The target is a DUF3574 domain-containing protein from Planctomycetia, possibly just one domain of it.

Target sequence: MKRKGRRRQSSERVVECSFFIPIRRDANLSDGLPHGSKAWEQLDKAVYDLFEGMTAAPGYHRGFYRDPDTGQRVDDESRQFIVAVPESRLDELRQVLADACGWFFQKCIYLSIAGQVEFVKKP

The binder is a nanobody, which starts as: EVQLVESGGGQVETGGSLRLSCQASGSIDDIEGMAWFRQRPGKEREFVATINAEDGSTTYGSSVKGRFTISRDNAKSTVYLQMNSLKPEDTAVYYCYAVLFGSDSWGQGTQVTVSS

Numbering runs sequentially along each chain. The site spans the target's loop from Arg25 to Gly36, the helix that follows, and a patch around Trp103 and Phe105. Every structure here, and every gain, loss or tie, is a computational estimate rather than a measurement.

## Val99→Asp

Does the Val99→Asp mutant enhance the nanobody's binding to the target?

Prediction: No, it greatly reduces binding. Val99, in CDR3, rests against the target's Arg25 and Phe105, and with aspartate no reliable complex emerges. Despite the nearby arginine, a negative charge probably costs too much to bury here.

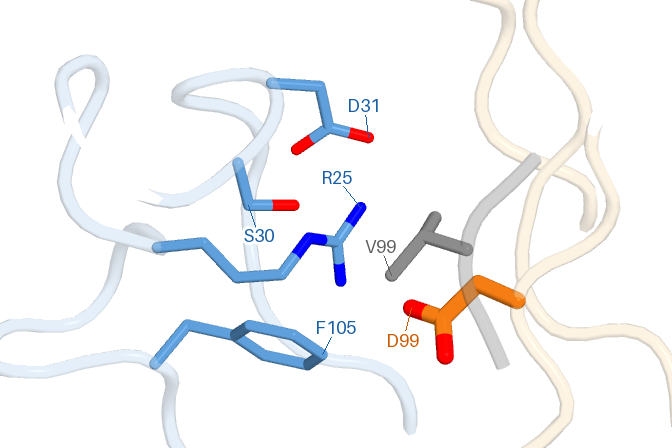
Val99→Asp near target Arg25 and Phe105, with the old side chain gray, the new one orange and target residues blue. Here and below, any dashes link polar atoms that lie close in one sampled model; the text follows the consensus of the predictions, so the two can differ.

## Ser103→Gly

Is binding better after Ser103→Gly, or not?

Prediction: It's worse. Either residue at this CDR3 position only grazes the target's Phe105, so contacts don't explain the loss. Glycine may leave the loop too flexible.

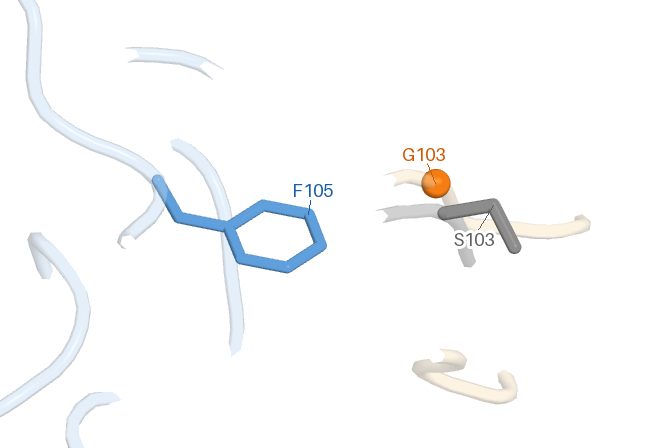
Ser103→Gly beside target Phe105.

## Asp104→Met

Is binding worse or better with Asp104→Met?

Prediction: Better. In CDR3, aspartate lies against the target's Phe105. Methionine also reaches Ser30, and its nonpolar chain plausibly suits the aromatic neighbor better.

The pose shifts too. Binder Glu32 trades its salt bridge with target Arg25 for contact with Gly36 and hydrogen bonds to the backbone of Ser37 and Lys38, while binder Tyr97 lets go of target Ser30. Met104 enters the working design.

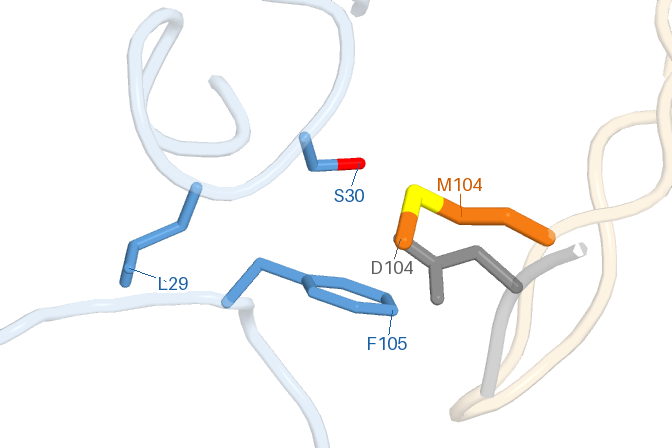
Asp104→Met with target Leu29, Ser30 and Phe105.

## Glu32→Gln

What happens to affinity when Glu32→Gln is introduced into CDR1?

Prediction: Affinity falls steeply. Glutamine keeps glutamate's contacts with the target's Gly36 and Lys38, and its backbone hydrogen bonds to Ser37 and Lys38. The likely difference is charge: exposed backbone NH groups at the start of a helix favor a negative partner.

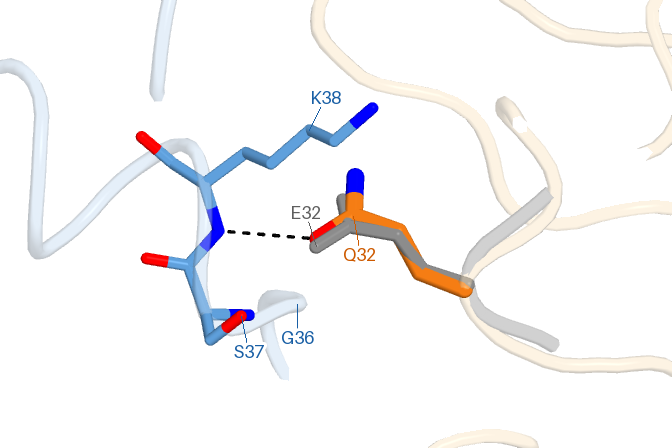
Glu32→Gln with target Gly36, Ser37 and Lys38.

## Gly102→Met

If Gly102→Met went into the binder, would the complex be more or less stable?

Prediction: More stable. This CDR3 glycine hardly meets the target's own Gly102 and Phe105. Methionine settles against target Gly102 and Trp103, probably covering exposed nonpolar surface. The working design now carries Met102 and Met104.

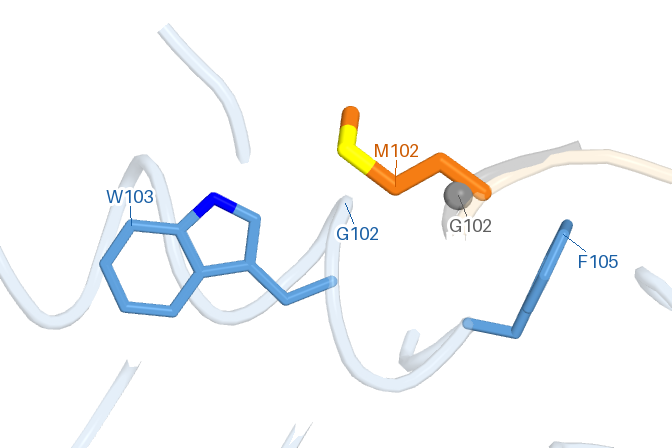
Binder Gly102→Met with target Gly102, Trp103 and Phe105.

## Phe101→Gln

Does the Phe101→Gln mutant enhance binding?

Prediction: No, it sharply reduces binding. Phe101, in CDR3, nestles among the target's Lys38, Ala39, Gln42 and Trp103. With glutamine the nanobody cannot be placed reliably, suggesting that a polar amide is a poor substitute for the ring.

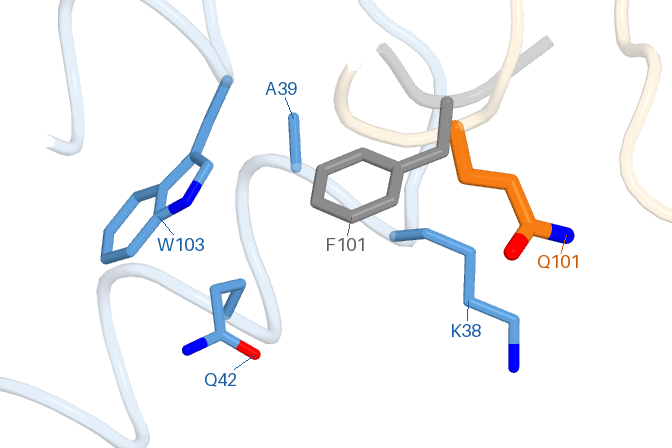
Phe101→Gln among target Lys38, Ala39, Gln42 and Trp103.

## Met102→Tyr

Is binding better after Met102→Tyr, or not?

Prediction: It's much worse. Tyrosine touches the same target residues, Gly102 and Trp103, but binder Ser103 loses its backbone hydrogen bond to target Arg25. A rigid ring may disturb the loop where flexible methionine adapts.

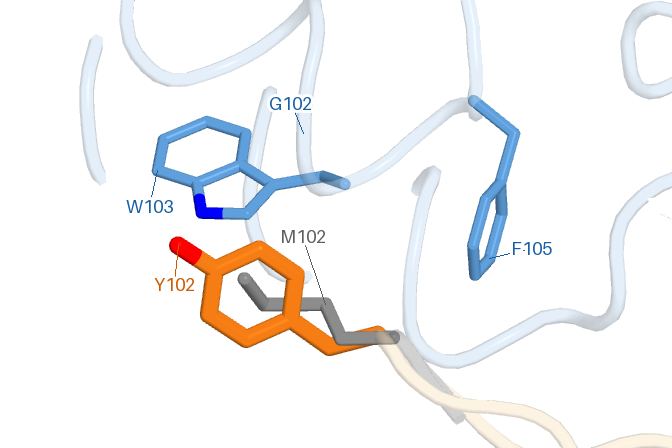
Met102→Tyr with target Gly102, Trp103 and Phe105.

## Tyr97→Gln

Is binding worse or better with Tyr97→Gln?

Prediction: Far worse. In the working design, this CDR3 tyrosine hydrogen-bonds to the target's Asp31 and leans on both Asp31 and Leu33. The mutant yields no trustworthy pose. Glutamine can also donate hydrogen bonds, so that ability alone seems insufficient.

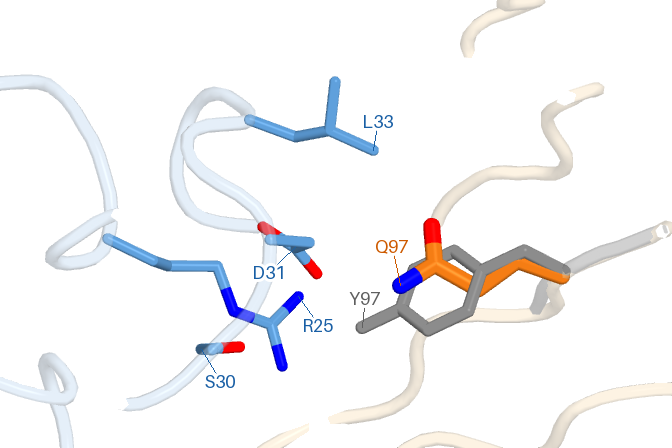
Tyr97→Gln laid onto the earlier design's pose, near target Asp31 and Leu33.

## Phe101→Val

What happens to affinity when Phe101→Val is introduced?

Prediction: Affinity drops sharply. The binding position becomes uncertain. Valine is hydrophobic, but probably too short to span the target's Lys38, Ala39, Gln42 and Trp103 as phenylalanine does.

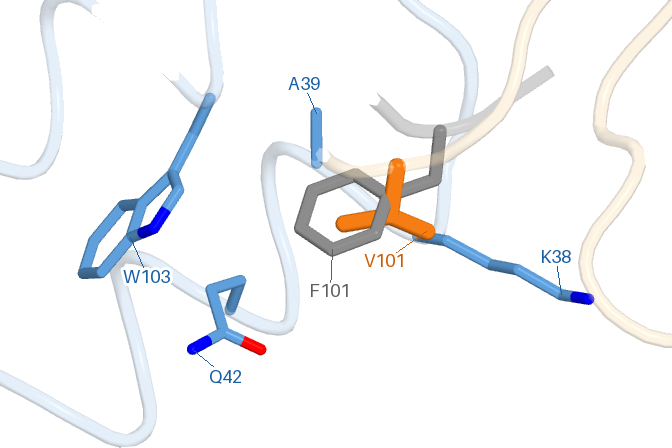
Phe101→Val among target Lys38, Ala39, Gln42 and Trp103.

## Tyr97→His

With Tyr97→His, would the complex be more or less stable?

Prediction: More stable. Histidine keeps the hydrogen bond and close contact with the target's Asp31, while giving up Leu33. Binder Met104 also moves from target Phe105 to Asp31. Since tyrosine and histidine both outdo glutamine, a hydrogen-bonding ring seems to matter, and the smaller ring may fit more comfortably. His97 joins the working design.

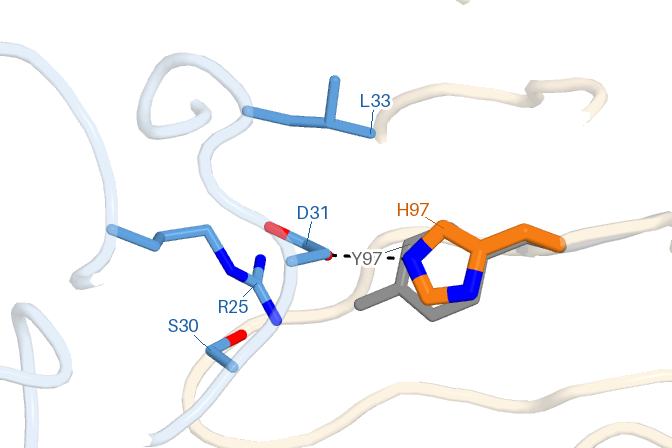
Tyr97→His near target Ser30, Asp31 and Leu33.

## Glu32→Leu

Does the Glu32→Leu mutant enhance binding?

Prediction: No, it greatly reduces binding. No dependable arrangement of the complex remains. Leucine's side chain cannot hydrogen-bond to the backbone of the target's Ser37 and Lys38 and, like glutamine, lacks the charge this spot appears to need.

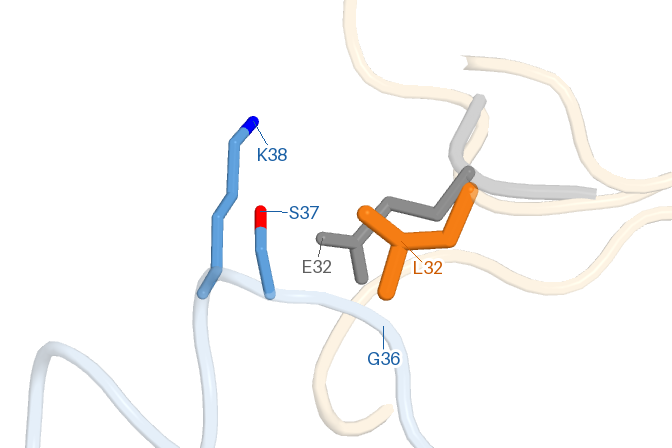
Glu32→Leu laid onto the earlier design's pose, near target Gly36, Ser37 and Lys38.

## Thr50→Tyr

Is binding better after Thr50→Tyr, or not?

Prediction: Not better; about the same. Thr50, in CDR2, now only brushes the target's Leu33, whereas tyrosine lies against Leu33 and Pro34. The extra contact brings no clear benefit, and the working design keeps threonine.

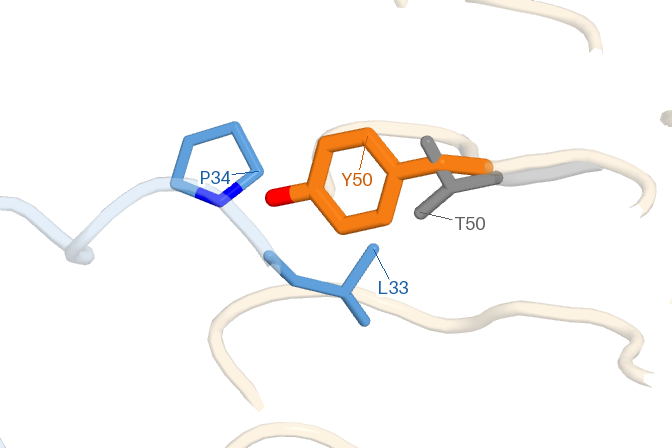
Thr50→Tyr beside target Leu33 and Pro34.

## Phe101→Asp

Is binding worse or better with Phe101→Asp?

Prediction: Much worse. The model finds no convincing placement. Aspartate could in principle pair with the target's Lys38, but it probably cannot replace the ring's nonpolar contact with Ala39 and Trp103.

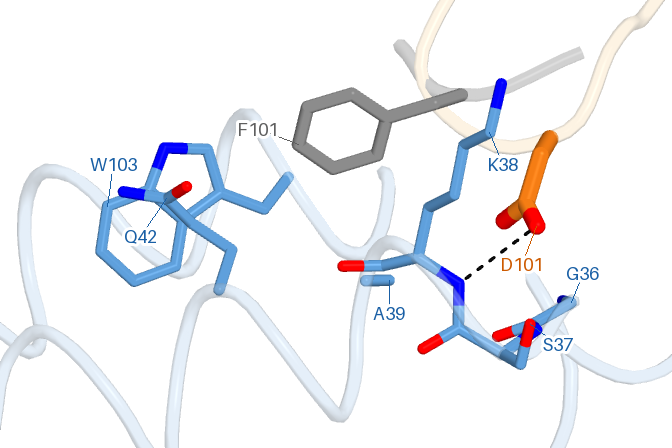
Phe101→Asp near target Lys38, Ala39, Gln42 and Trp103.

## Val99→Trp

What happens to affinity when Val99→Trp is introduced?

Prediction: Affinity falls. Valine now sits against the target's Leu33, and tryptophan adds contact with Arg25. However, binder Leu100 and Ser103 lose their backbone hydrogen bonds to Arg25, and binder Met104 moves from target Asp31 back to Phe105. The bulky ring apparently crowds the arginine. Together with the aspartate mutant, this points to a compact, nonpolar residue here.

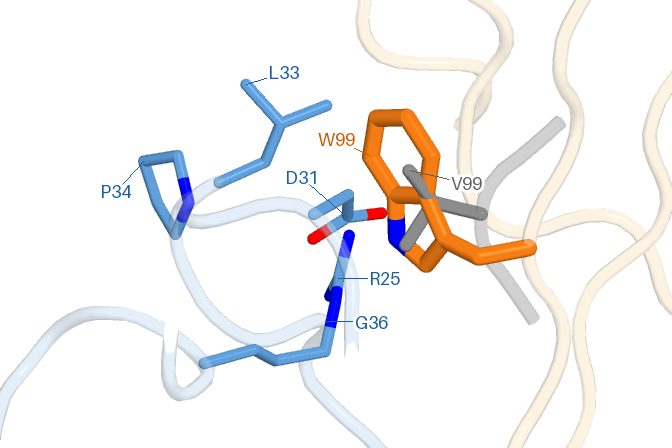
Val99→Trp near target Arg25, Asp31 and Leu33.

## Phe101→Trp

With Phe101→Trp, would the complex be more or less stable?

Prediction: Less stable. Tryptophan meets the same target residues as phenylalanine: Lys38, Ala39, Gln42 and Trp103. The loss is milder than with glutamine, valine or aspartate, so an aromatic ring seems to help, though this one may be oversized.

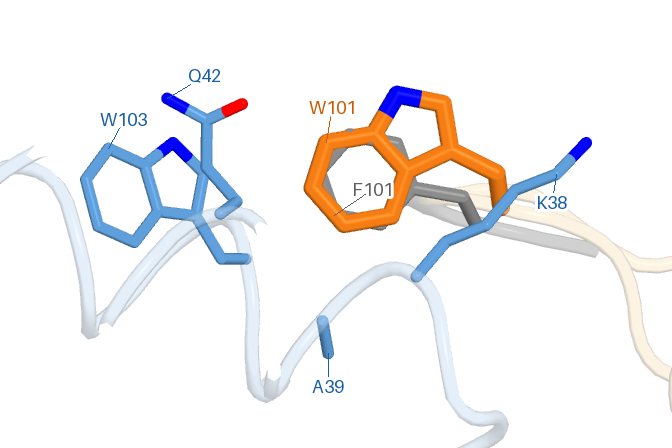
Phe101→Trp among target Lys38, Ala39, Gln42 and Trp103.

## Phe101→Met

Does the Phe101→Met mutant enhance binding?

Prediction: No, it reduces binding severely. Methionine keeps the target's Lys38, Gln42 and Trp103 but misses Ala39. Binder Val99 gains contact with target Arg25, yet Leu100 and Ser103 lose their backbone hydrogen bonds to that arginine, and binder Glu32 loses its bond to target Ser37. Phenylalanine's flat ring may thus also steady the surrounding interface.

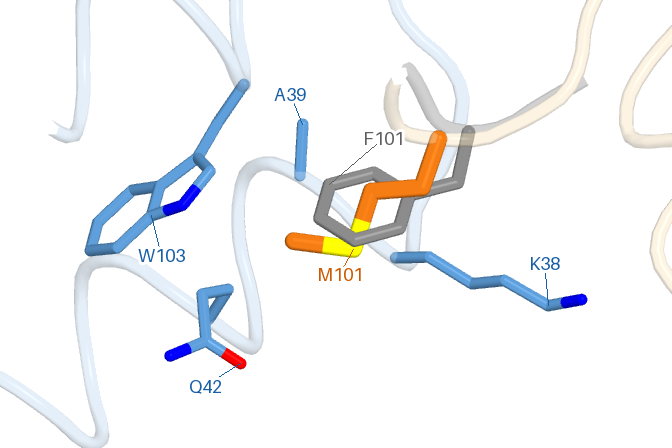
Phe101→Met among target Lys38, Ala39, Gln42 and Trp103.

## What this target wants

The best design carries Tyr97→His/Gly102→Met/Asp104→Met. It is predicted to bind far better than the starting nanobody, with a confidently modelled interface.

Final sequence: EVQLVESGGGQVETGGSLRLSCQASGSIDDIEGMAWFRQRPGKEREFVATINAEDGSTTYGSSVKGRFTISRDNAKSTVYLQMNSLKPEDTAVYYCHAVLFMSMSWGQGTQVTVSS

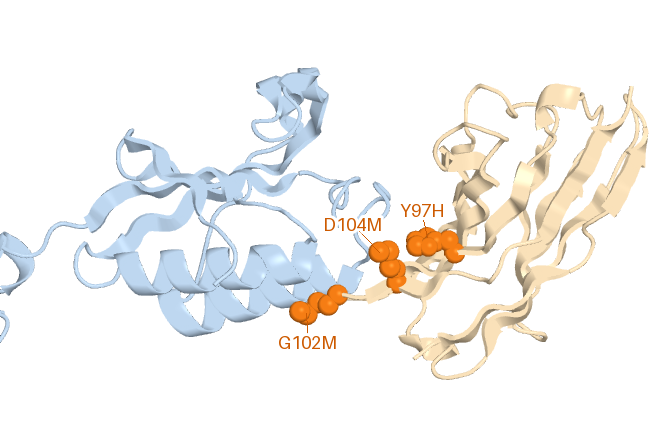
The whole final complex, with the target pale blue, the binder pale orange and side chains that differ from the start as orange spheres.

The predictions favor two binder anchors: phenylalanine at 101, between the target's Lys38 helix and Trp103, and negatively charged glutamate at 32, facing the target's Ser37 and Lys38 backbone. Around them, they favor a small hydrogen-bonding ring at 97 against target Asp31, compact valine at 99 against Leu33, and flexible methionines at 102 (against Gly102 and Trp103) and 104 (against Ser30 and Asp31).

The final model also has backbone hydrogen bonds from binder Leu100 and Ser103 to target Arg25, and several mutants that lose one or both fare worse. Other contacts, untested by any change, join binder Asp30 to target Lys38 by a salt bridge, Glu54 to Ser37 by a hydrogen bond, and framework Phe37 and Phe47 to Leu33.

The predictions argue against replacing either anchor, placing aspartate or tryptophan at binder position 99, or using glutamine at 97, tyrosine at 102 or glycine at 103. They favor side chains whose shape and charge match the site over those that merely touch more of it.